Scientist: The target is a STAS domain-containing protein from Dactylosporangium: MGSDLTADREVTRGGPGPVRVTVRLRGLVDLGTQPILERALDEALAVRDVGEIEVDLSGLTLLDSTGIATILHAYRRGATRHIRVRAHGSTGMVHRVLDITGVLAVLTAED

The starting minibinder is: SVDEFLELHERGKARFEREKPRNPGEGKALFRRIVEERYGDDPNFPEIRRVAEEVLEEFKPLLFRRQFVSFILVFFEGLSRRLRRRR

Computed backbone of the complex, before any changes:
């Protein structure tokens, strides 16, 4: 049985803005795959000079409360270090869950 | 809010530790019990119950074993608040 979640990291340097890390997720996040997500976010937060982390949710078919909490913990940890953690691309049931829980508004804030 | 989400998430983990469902069937029973306990007297319970049954059909059985209690708490609290605002 292969992994039900993949997380790919892309680091963007050299522009006028802060270093940006994109974490692209594909598959599903649940109890069994949460460690993969947690590691990806920990690695993103550890990138030297990172100022922005963008989580691409477009490849997810499932995101449970464990996964949401994992992202929100990264959001909180980032905020204390002036690293902005955002998410985009949610569709289907993932979007519905993020919207109804109020988390979507937090992770897509424009301010 | 983030704080409210994380608090409800932790509460769900504690409930799971007490109930310890051993298989998806026990998890689904716990799911239904929690929804009834929390929302059985809610004026919007018919809609909440309908959504709860949709969730049981849409989510993988493994989710009903451990962490889904937290999902139930955060998801249906959000739904309940949204439905109350529409009234």
């Amino acid at each position: 049985m292969g992994s039900d979640l993949t997380a790919d990291r892309e680091v963007t340097r050299g522009g006028p803005g802060p270093v940006r890390v994109t974490v692209r997720l594909r598959g599903l996040v649940d109890l069994g795959t949460q460690p993969i997500l947690e590691r990806a976010l920990d690695e993103a937060l550890a990138v030297r000079d990172v100022g922005e982390i963008e989580v691409d949710l477009s490849g997810l078919t499932l995101l449970d409360s464990t996964g949401i909490a994992t992202i929100l913990h990264a959001y909180r940890r980032g905020a204390t270090r002036h690293i902005r953690v955002r998410a985009h691309g949610s569709t289907g049931m993932v979007h519905r869950v993020l919207d109804i829980t109020g988390v979507l508004a937090v992770l897509t804030a424009e301010d | 809010s983030v704080d409210e989400f994380l608090e409800l998430h932790e509460r769900g983990k504690a409930r799971f530790e007490r109930e310890k469902p051993r298989n998806p069937g026990e998890g689904k029973a716990l799911f239904r019990r929690i929804v009834e306990e929390r929302y059985g007297d809610d004026p919007n319970f018919p809609e909440i119950r309908r959504v709860a049954e949709e969730v049981l059909e849409e989510f993988k059985p493994l989710l009903f074993r451990r962490q889904f209690v937290s999902f139930i708490l955060v998801f249906f609290e959000g739904l309940s608040r949204r439905l109350r605002r529409r009234r």

All structures and outcomes here are computational predictions, and none has been confirmed by experiment.

What does F71->S, in the binder's fifth helix, do?

Colleague: It is disfavored by the calculation. F71 rests against target V97 and makes a backbone hydrogen bond to target S65. Serine still bonds to S65 but gives up V97, and the salt bridge from binder E54 to target R96 also disappears. Lost nonpolar contact may be the cost. The starting design stays.

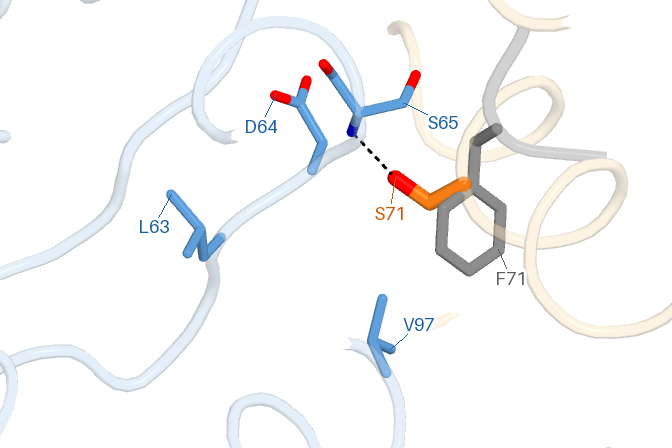
F71->S is shown near target S65 and V97, with the old side chain gray, the new one orange and target residues blue. Dashes in these pictures mark polar contacts in a single prediction; the text counts only contacts that most of the models share.

Scientist: What about L6->E in the first helix?

Colleague: Predicted binding is sharply reduced. L6 lies against target A69 and H73, and with glutamate the binder cannot be placed reliably. Burying a charge where leucine fits is probably expensive, so L6 stays.

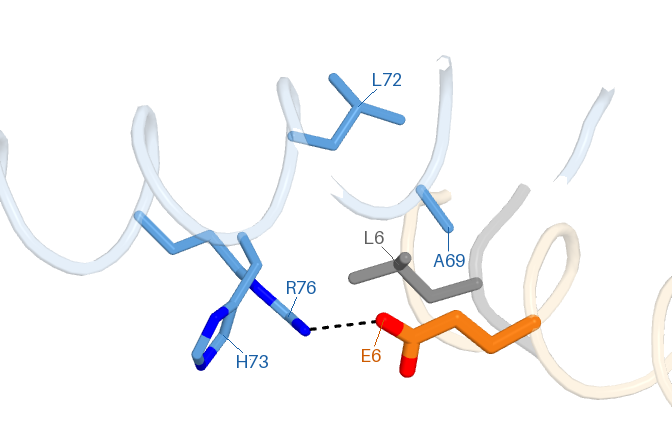
L6->E is shown with target A69, L72, H73 and R76.

Scientist: Suppose F71->S comes with S1->M at the N-terminus and R66->P in a loop?

Colleague: Predicted binding is essentially unchanged, and the variant is set aside. Unlike serine, M1 reaches target G102, V103 and V106. P66 keeps arginine's contact with target L31, S71 only grazes target D64 and S65, and binder R65 gains a salt bridge to target D30. The gains may offset the loss of F71.

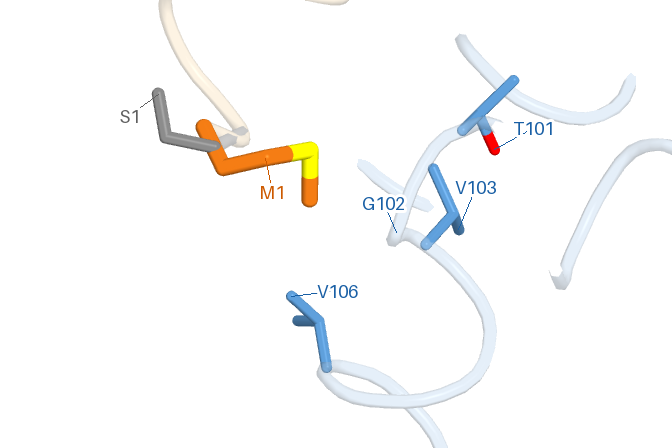
S1->M appears beside target G102, V103 and V106.

Scientist: And R66->P with I72->K in the fifth helix?

Colleague: The calculation strongly disfavors the pair, and no dependable binding arrangement emerges. R66 touches target L31, while I72 has no consistent partner on the target. Since the previous variant accommodates proline, lysine may be upsetting the binder's own fold, though it isn't tested alone.

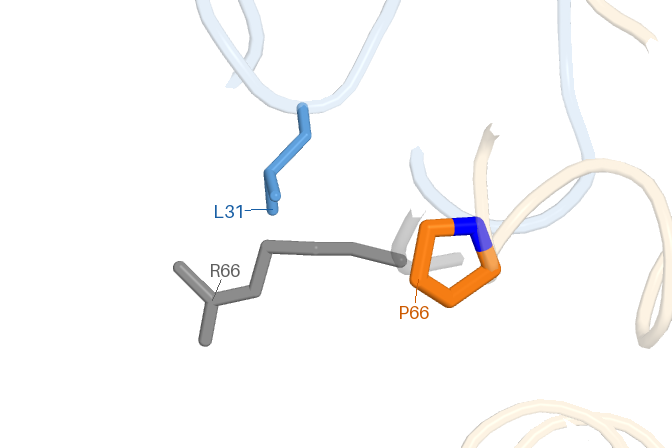
R66->P is shown next to target L31.

Scientist: How does S1->M fare with the loop mutation Q67->G?

Colleague: Predicted binding is improved, making this the best design so far. M1 adds contact with target G102. Glycine gives up glutamine's contact with target L31 and just brushes target S65 and T66. Binder L6 gains target L72, and binder R65 again pairs with target D30. A more flexible loop might help, but the mutations share the credit, and both carry forward.

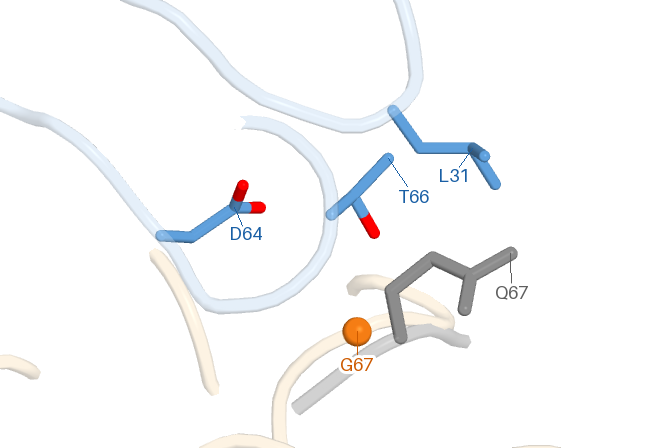
Q67->G is shown with target L31, D64 and T66.

Scientist: From there, what about H9->N in the first helix, F59->M in a loop and G78->E in the fifth helix?

Colleague: Together they are computed to be highly unfavorable, leaving the binder's placement uncertain. H9 hydrogen-bonds to target S65 and lies against T66 and A69, F59 meets target M93, and G78 skims target I100. Losing the rings or putting a charge beside isoleucine could each be responsible.

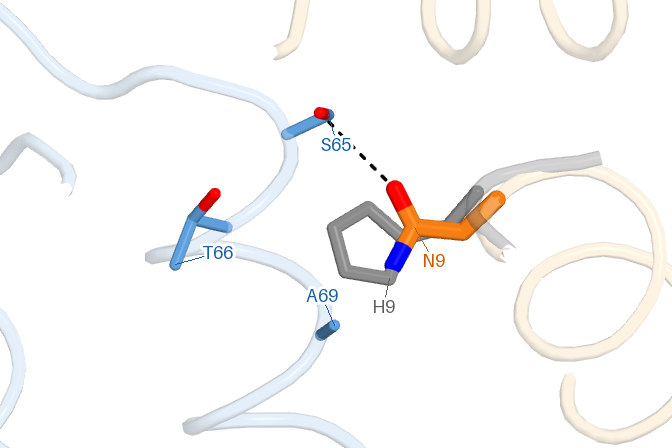
H9->N appears with target S65, T66 and A69.

Scientist: What if R66->P and F71->S are joined by F75->V, also in the fifth helix?

Colleague: That combination is favored by the calculation, and all three enter the best design so far. P66 keeps target L31. S71 trades contact with target V97 for hydrogen bonds to the backbone and side chain of target S65. V75 retains V97 but loses target I100, while binder F59 spreads onto target R96, V97 and I100. Removing both bulky rings may make room for F59. Since F71->S alone is disfavored in the starting design, its effect seems to depend on its surroundings.

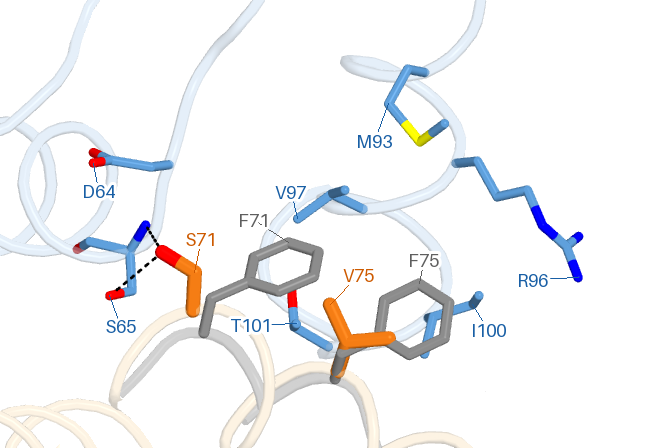
F75->V and F71->S are shown with target S65, R96, V97 and I100.

Scientist: What happens with F5->L and H9->D in the first helix, plus E58->D in the third?

Colleague: Predicted binding is greatly reduced, with no trustworthy arrangement of the complex. F5 nestles among target S65, I68, A69, L72, T101 and V103, H9 bonds to S65, and E58 forms a salt bridge with target R96. Each replacement is smaller and may fall short of those partners.

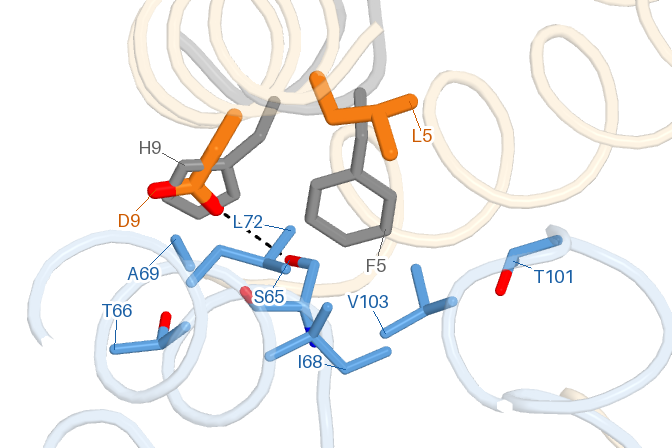
F5->L and H9->D appear with target S65, T66, I68, A69 and L72.

Scientist: And S80->V alone, in the fifth helix?

Colleague: It is computed to be favorable and joins the best design so far. Neither residue makes lasting contact with the target, so the effect looks indirect. Binder V75 now reaches target I100, perhaps because the new valine adjusts how the helix sits within the binder.

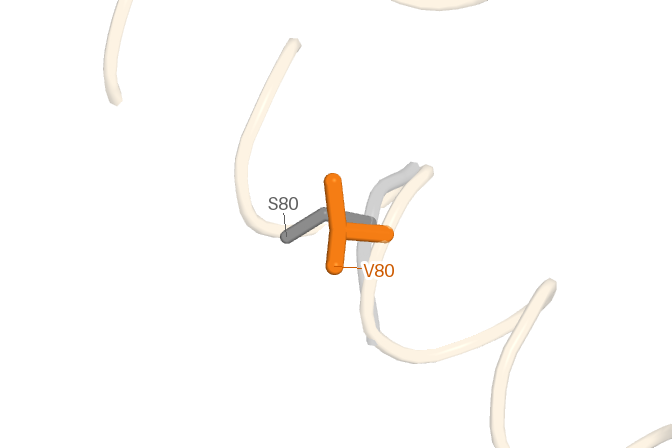
S80->V is shown with no target residue close enough to draw.

Scientist: What does P66->V do in the loop?

Colleague: Predicted binding is reduced, so proline stays. Both residues touch target L31, and the contacts don't explain the difference. Proline's restricted backbone may help hold the loop's shape.

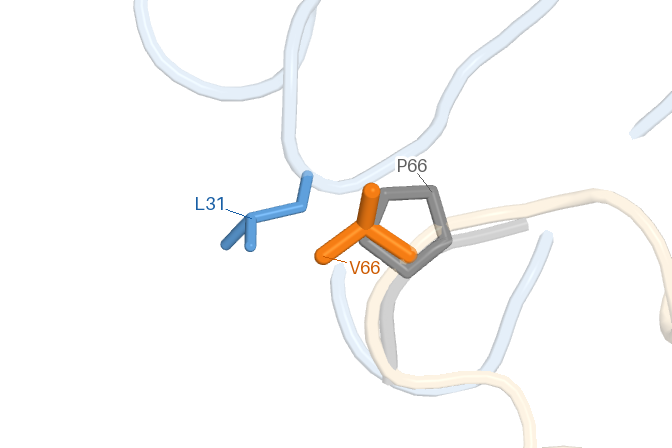
P66->V appears beside target L31.

Scientist: How about E58->A with L62->K in the binder's fourth helix?

Colleague: This variant is strongly disfavored by the calculation. Alanine loses the salt bridge to target R96, and lysine abandons the contacts that binder L62 makes with target L62 and D64. Binder F59 also comes away from target M93, R96 and V97. This whole stretch seems to loosen, though neither mutation can be singled out.

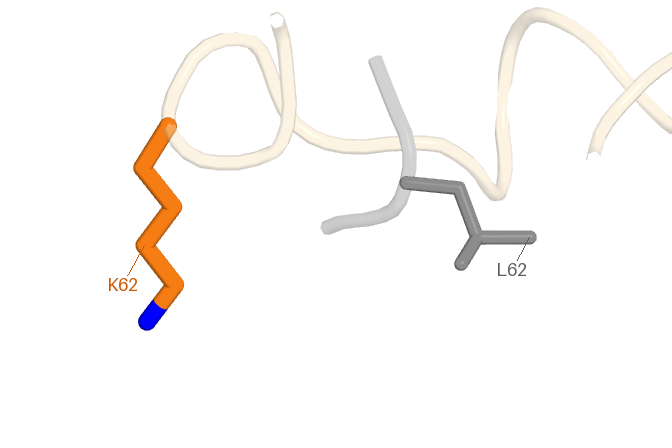
L62->K is shown with the old binder laid onto the new pose and no target residue near enough to draw.

Scientist: What about L6->I with the loop mutations F59->L and R65->K?

Colleague: They are computed to be unfavorable. I6 loses target A69, and L59 keeps only target M93, releasing R96, V97 and I100. K65 preserves the salt bridge to target D30 but no longer touches target L28. Each mutation broadly conserves chemistry while shedding contact, which suggests that shape and reach matter too.

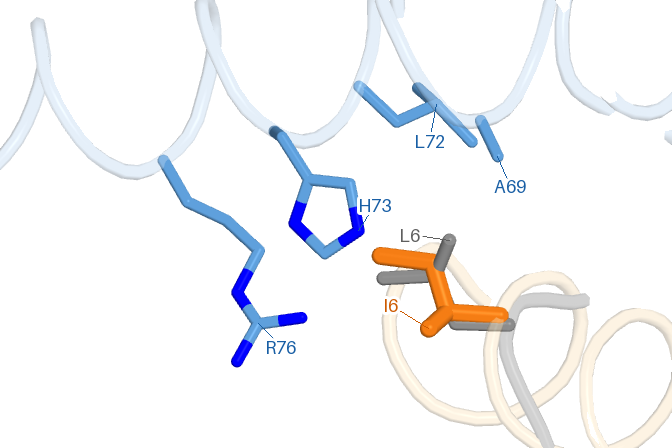
L6->I is shown among target A69, L72, H73 and R76.

Scientist: And P61->M in the fourth helix with S70->H in the fifth?

Colleague: The calculation disfavors them. H70 hydrogen-bonds to target S65, which serine hardly reaches, and binder F68 gains target D64. However, M61 loses proline's contact with target M93, binder F59 leaves target I100, binder L62 leaves D64, and binder S71 loses a backbone hydrogen bond to S65. The new contacts apparently don't repay the losses.

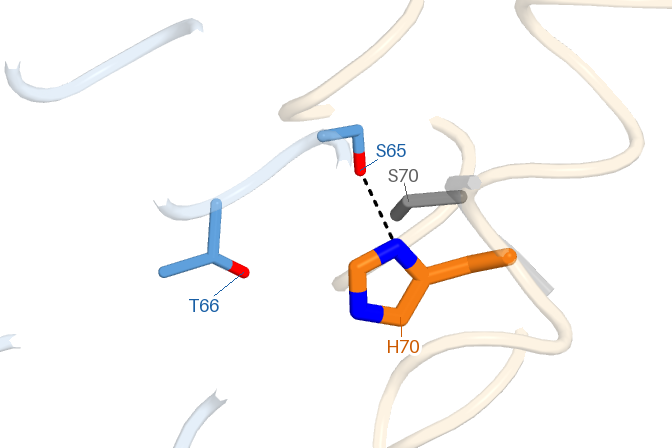
S70->H appears with target S65 and T66.

Scientist: What comes of pairing F5->L with S71->H?

Colleague: Predicted binding is reduced. Of phenylalanine's partners, leucine keeps only target L72. H71 retains backbone bonding with target S65 and adds contact with target D64 and V97, but binder F59 loses target R96 and I100, and binder P61 loses target M93. An underfilled site at binder position 5 and crowding at 71 are both plausible.

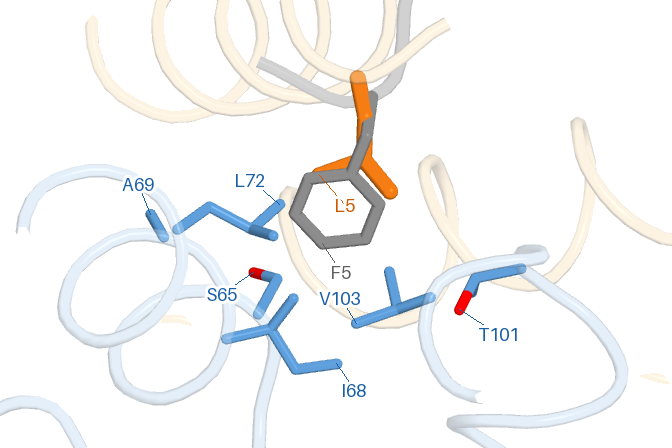
F5->L is shown among target I68, A69, L72, T101 and V103.

Scientist: What about R82->Q, toward the end of the fifth helix?

Colleague: Predicted binding is about the same, and arginine is retained. R82 makes a salt bridge with target D99 and hydrogen-bonds to its backbone, whereas glutamine only brushes D99 and target I100. That charge pair may contribute little, perhaps because water competes for it.

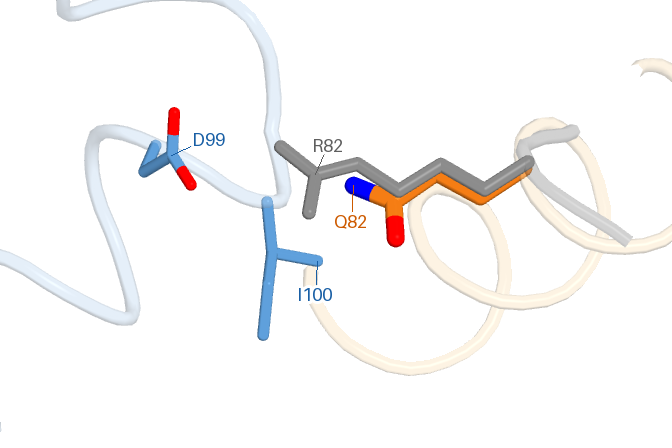
R82->Q appears near target D99 and I100.

Scientist: And F5->M by itself?

Colleague: It is computed to be very unfavorable. Methionine keeps target S65, I68 and L72 but misses A69, T101 and V103. This mutation isolates the position, and it agrees with the leucine variants: being nonpolar seems insufficient without the broad ring that spans this site.

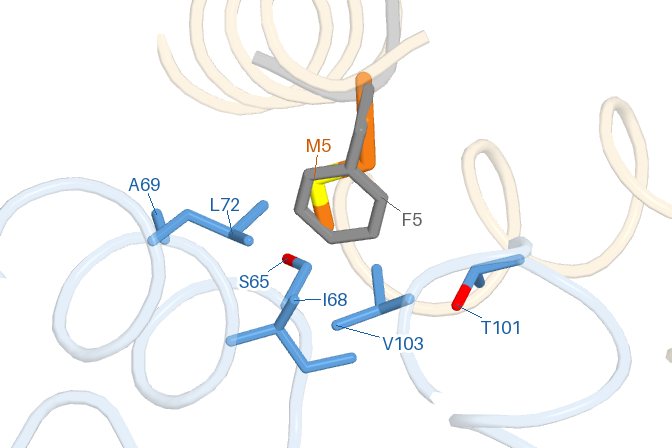
F5->M is shown with target S65, I68, A69, L72, T101 and V103.

Scientist: How does the binder respond to H9->D with L62->P?

Colleague: Predicted binding is steeply reduced. D9 still hydrogen-bonds to target S65, but it loses T66 and A69 and brings a negative charge close to target D64. P62 loses target L62 and D64, and binder F59, P61 and R65 also shed contact. Charge repulsion and a helix distorted by proline could both contribute.

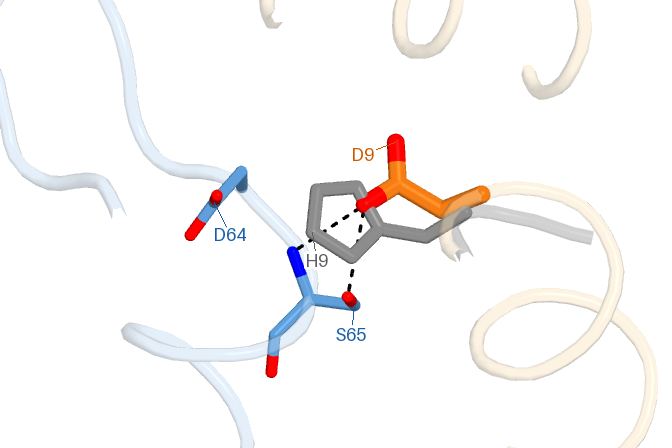
H9->D appears near target D64 and S65, with the old binder laid onto the new pose.

Scientist: What about V2->I and H9->F in the first helix, with L79->V in the fifth?

Colleague: The set is heavily disfavored by the calculation. Yet I2 keeps target L72, Y75, R76 and V106, F9 keeps target S65, T66 and A69, and V79 keeps target I100. Histidine's hydrogen bond to S65 disappears, as does the contact of binder F59 with target R96. Those losses may matter, but they don't clearly account for so large a drop.

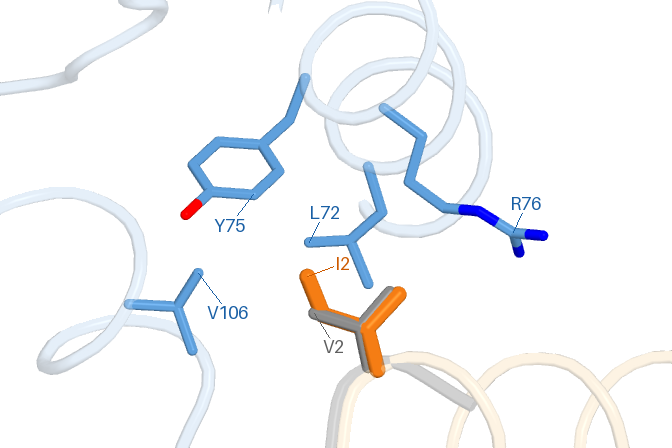
V2->I is shown with target L72, Y75, R76 and V106.

Scientist: Which design is best overall?

Colleague: The one carrying S1->M, R66->P, Q67->G, F71->S, F75->V and S80->V. Its predicted binding is greatly improved over the start, and its interface is modelled with confidence.

Its sequence is: MVDEFLELHERGKARFEREKPRNPGEGKALFRRIVEERYGDDPNFPEIRRVAEEVLEEFKPLLFRPGFVSSILVVFEGLVRRLRRRR

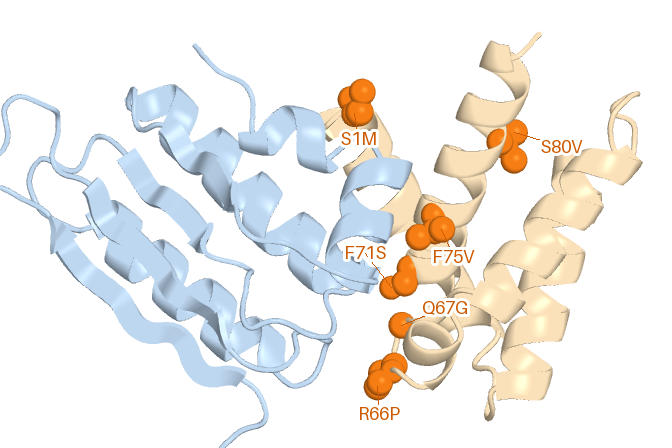
The final complex is shown with the target pale blue, the binder pale orange and side chains that differ from the start as orange spheres.

Scientist: So what does this target want from a binder?

Colleague: The predictions favor a first helix with an aromatic F5 spanning the target patch around I68, L72 and V103, and a nonpolar L6 against target A69 and H73. Binder H9 combines packing with a hydrogen bond to target S65. Every variant replacing it is strongly disfavored, although each includes other mutations.

Further along, they favor binder F59 lying across target M93, R96, V97 and I100, with nonpolar P61 and L62 nearby on the binder. Salt bridges join binder E58 to target R96 and binder R65 to target D30. Proline is preferred to valine at binder position 66, the small G67, S71 and V75 are favored within combinations, and V80 appears to help indirectly. The charge on binder R82 seems dispensable.

The predictions argue against narrower side chains at binder position 5, a negative charge at 6 or beside target D64, and combinations that pull binder F59 away from its largely nonpolar patch.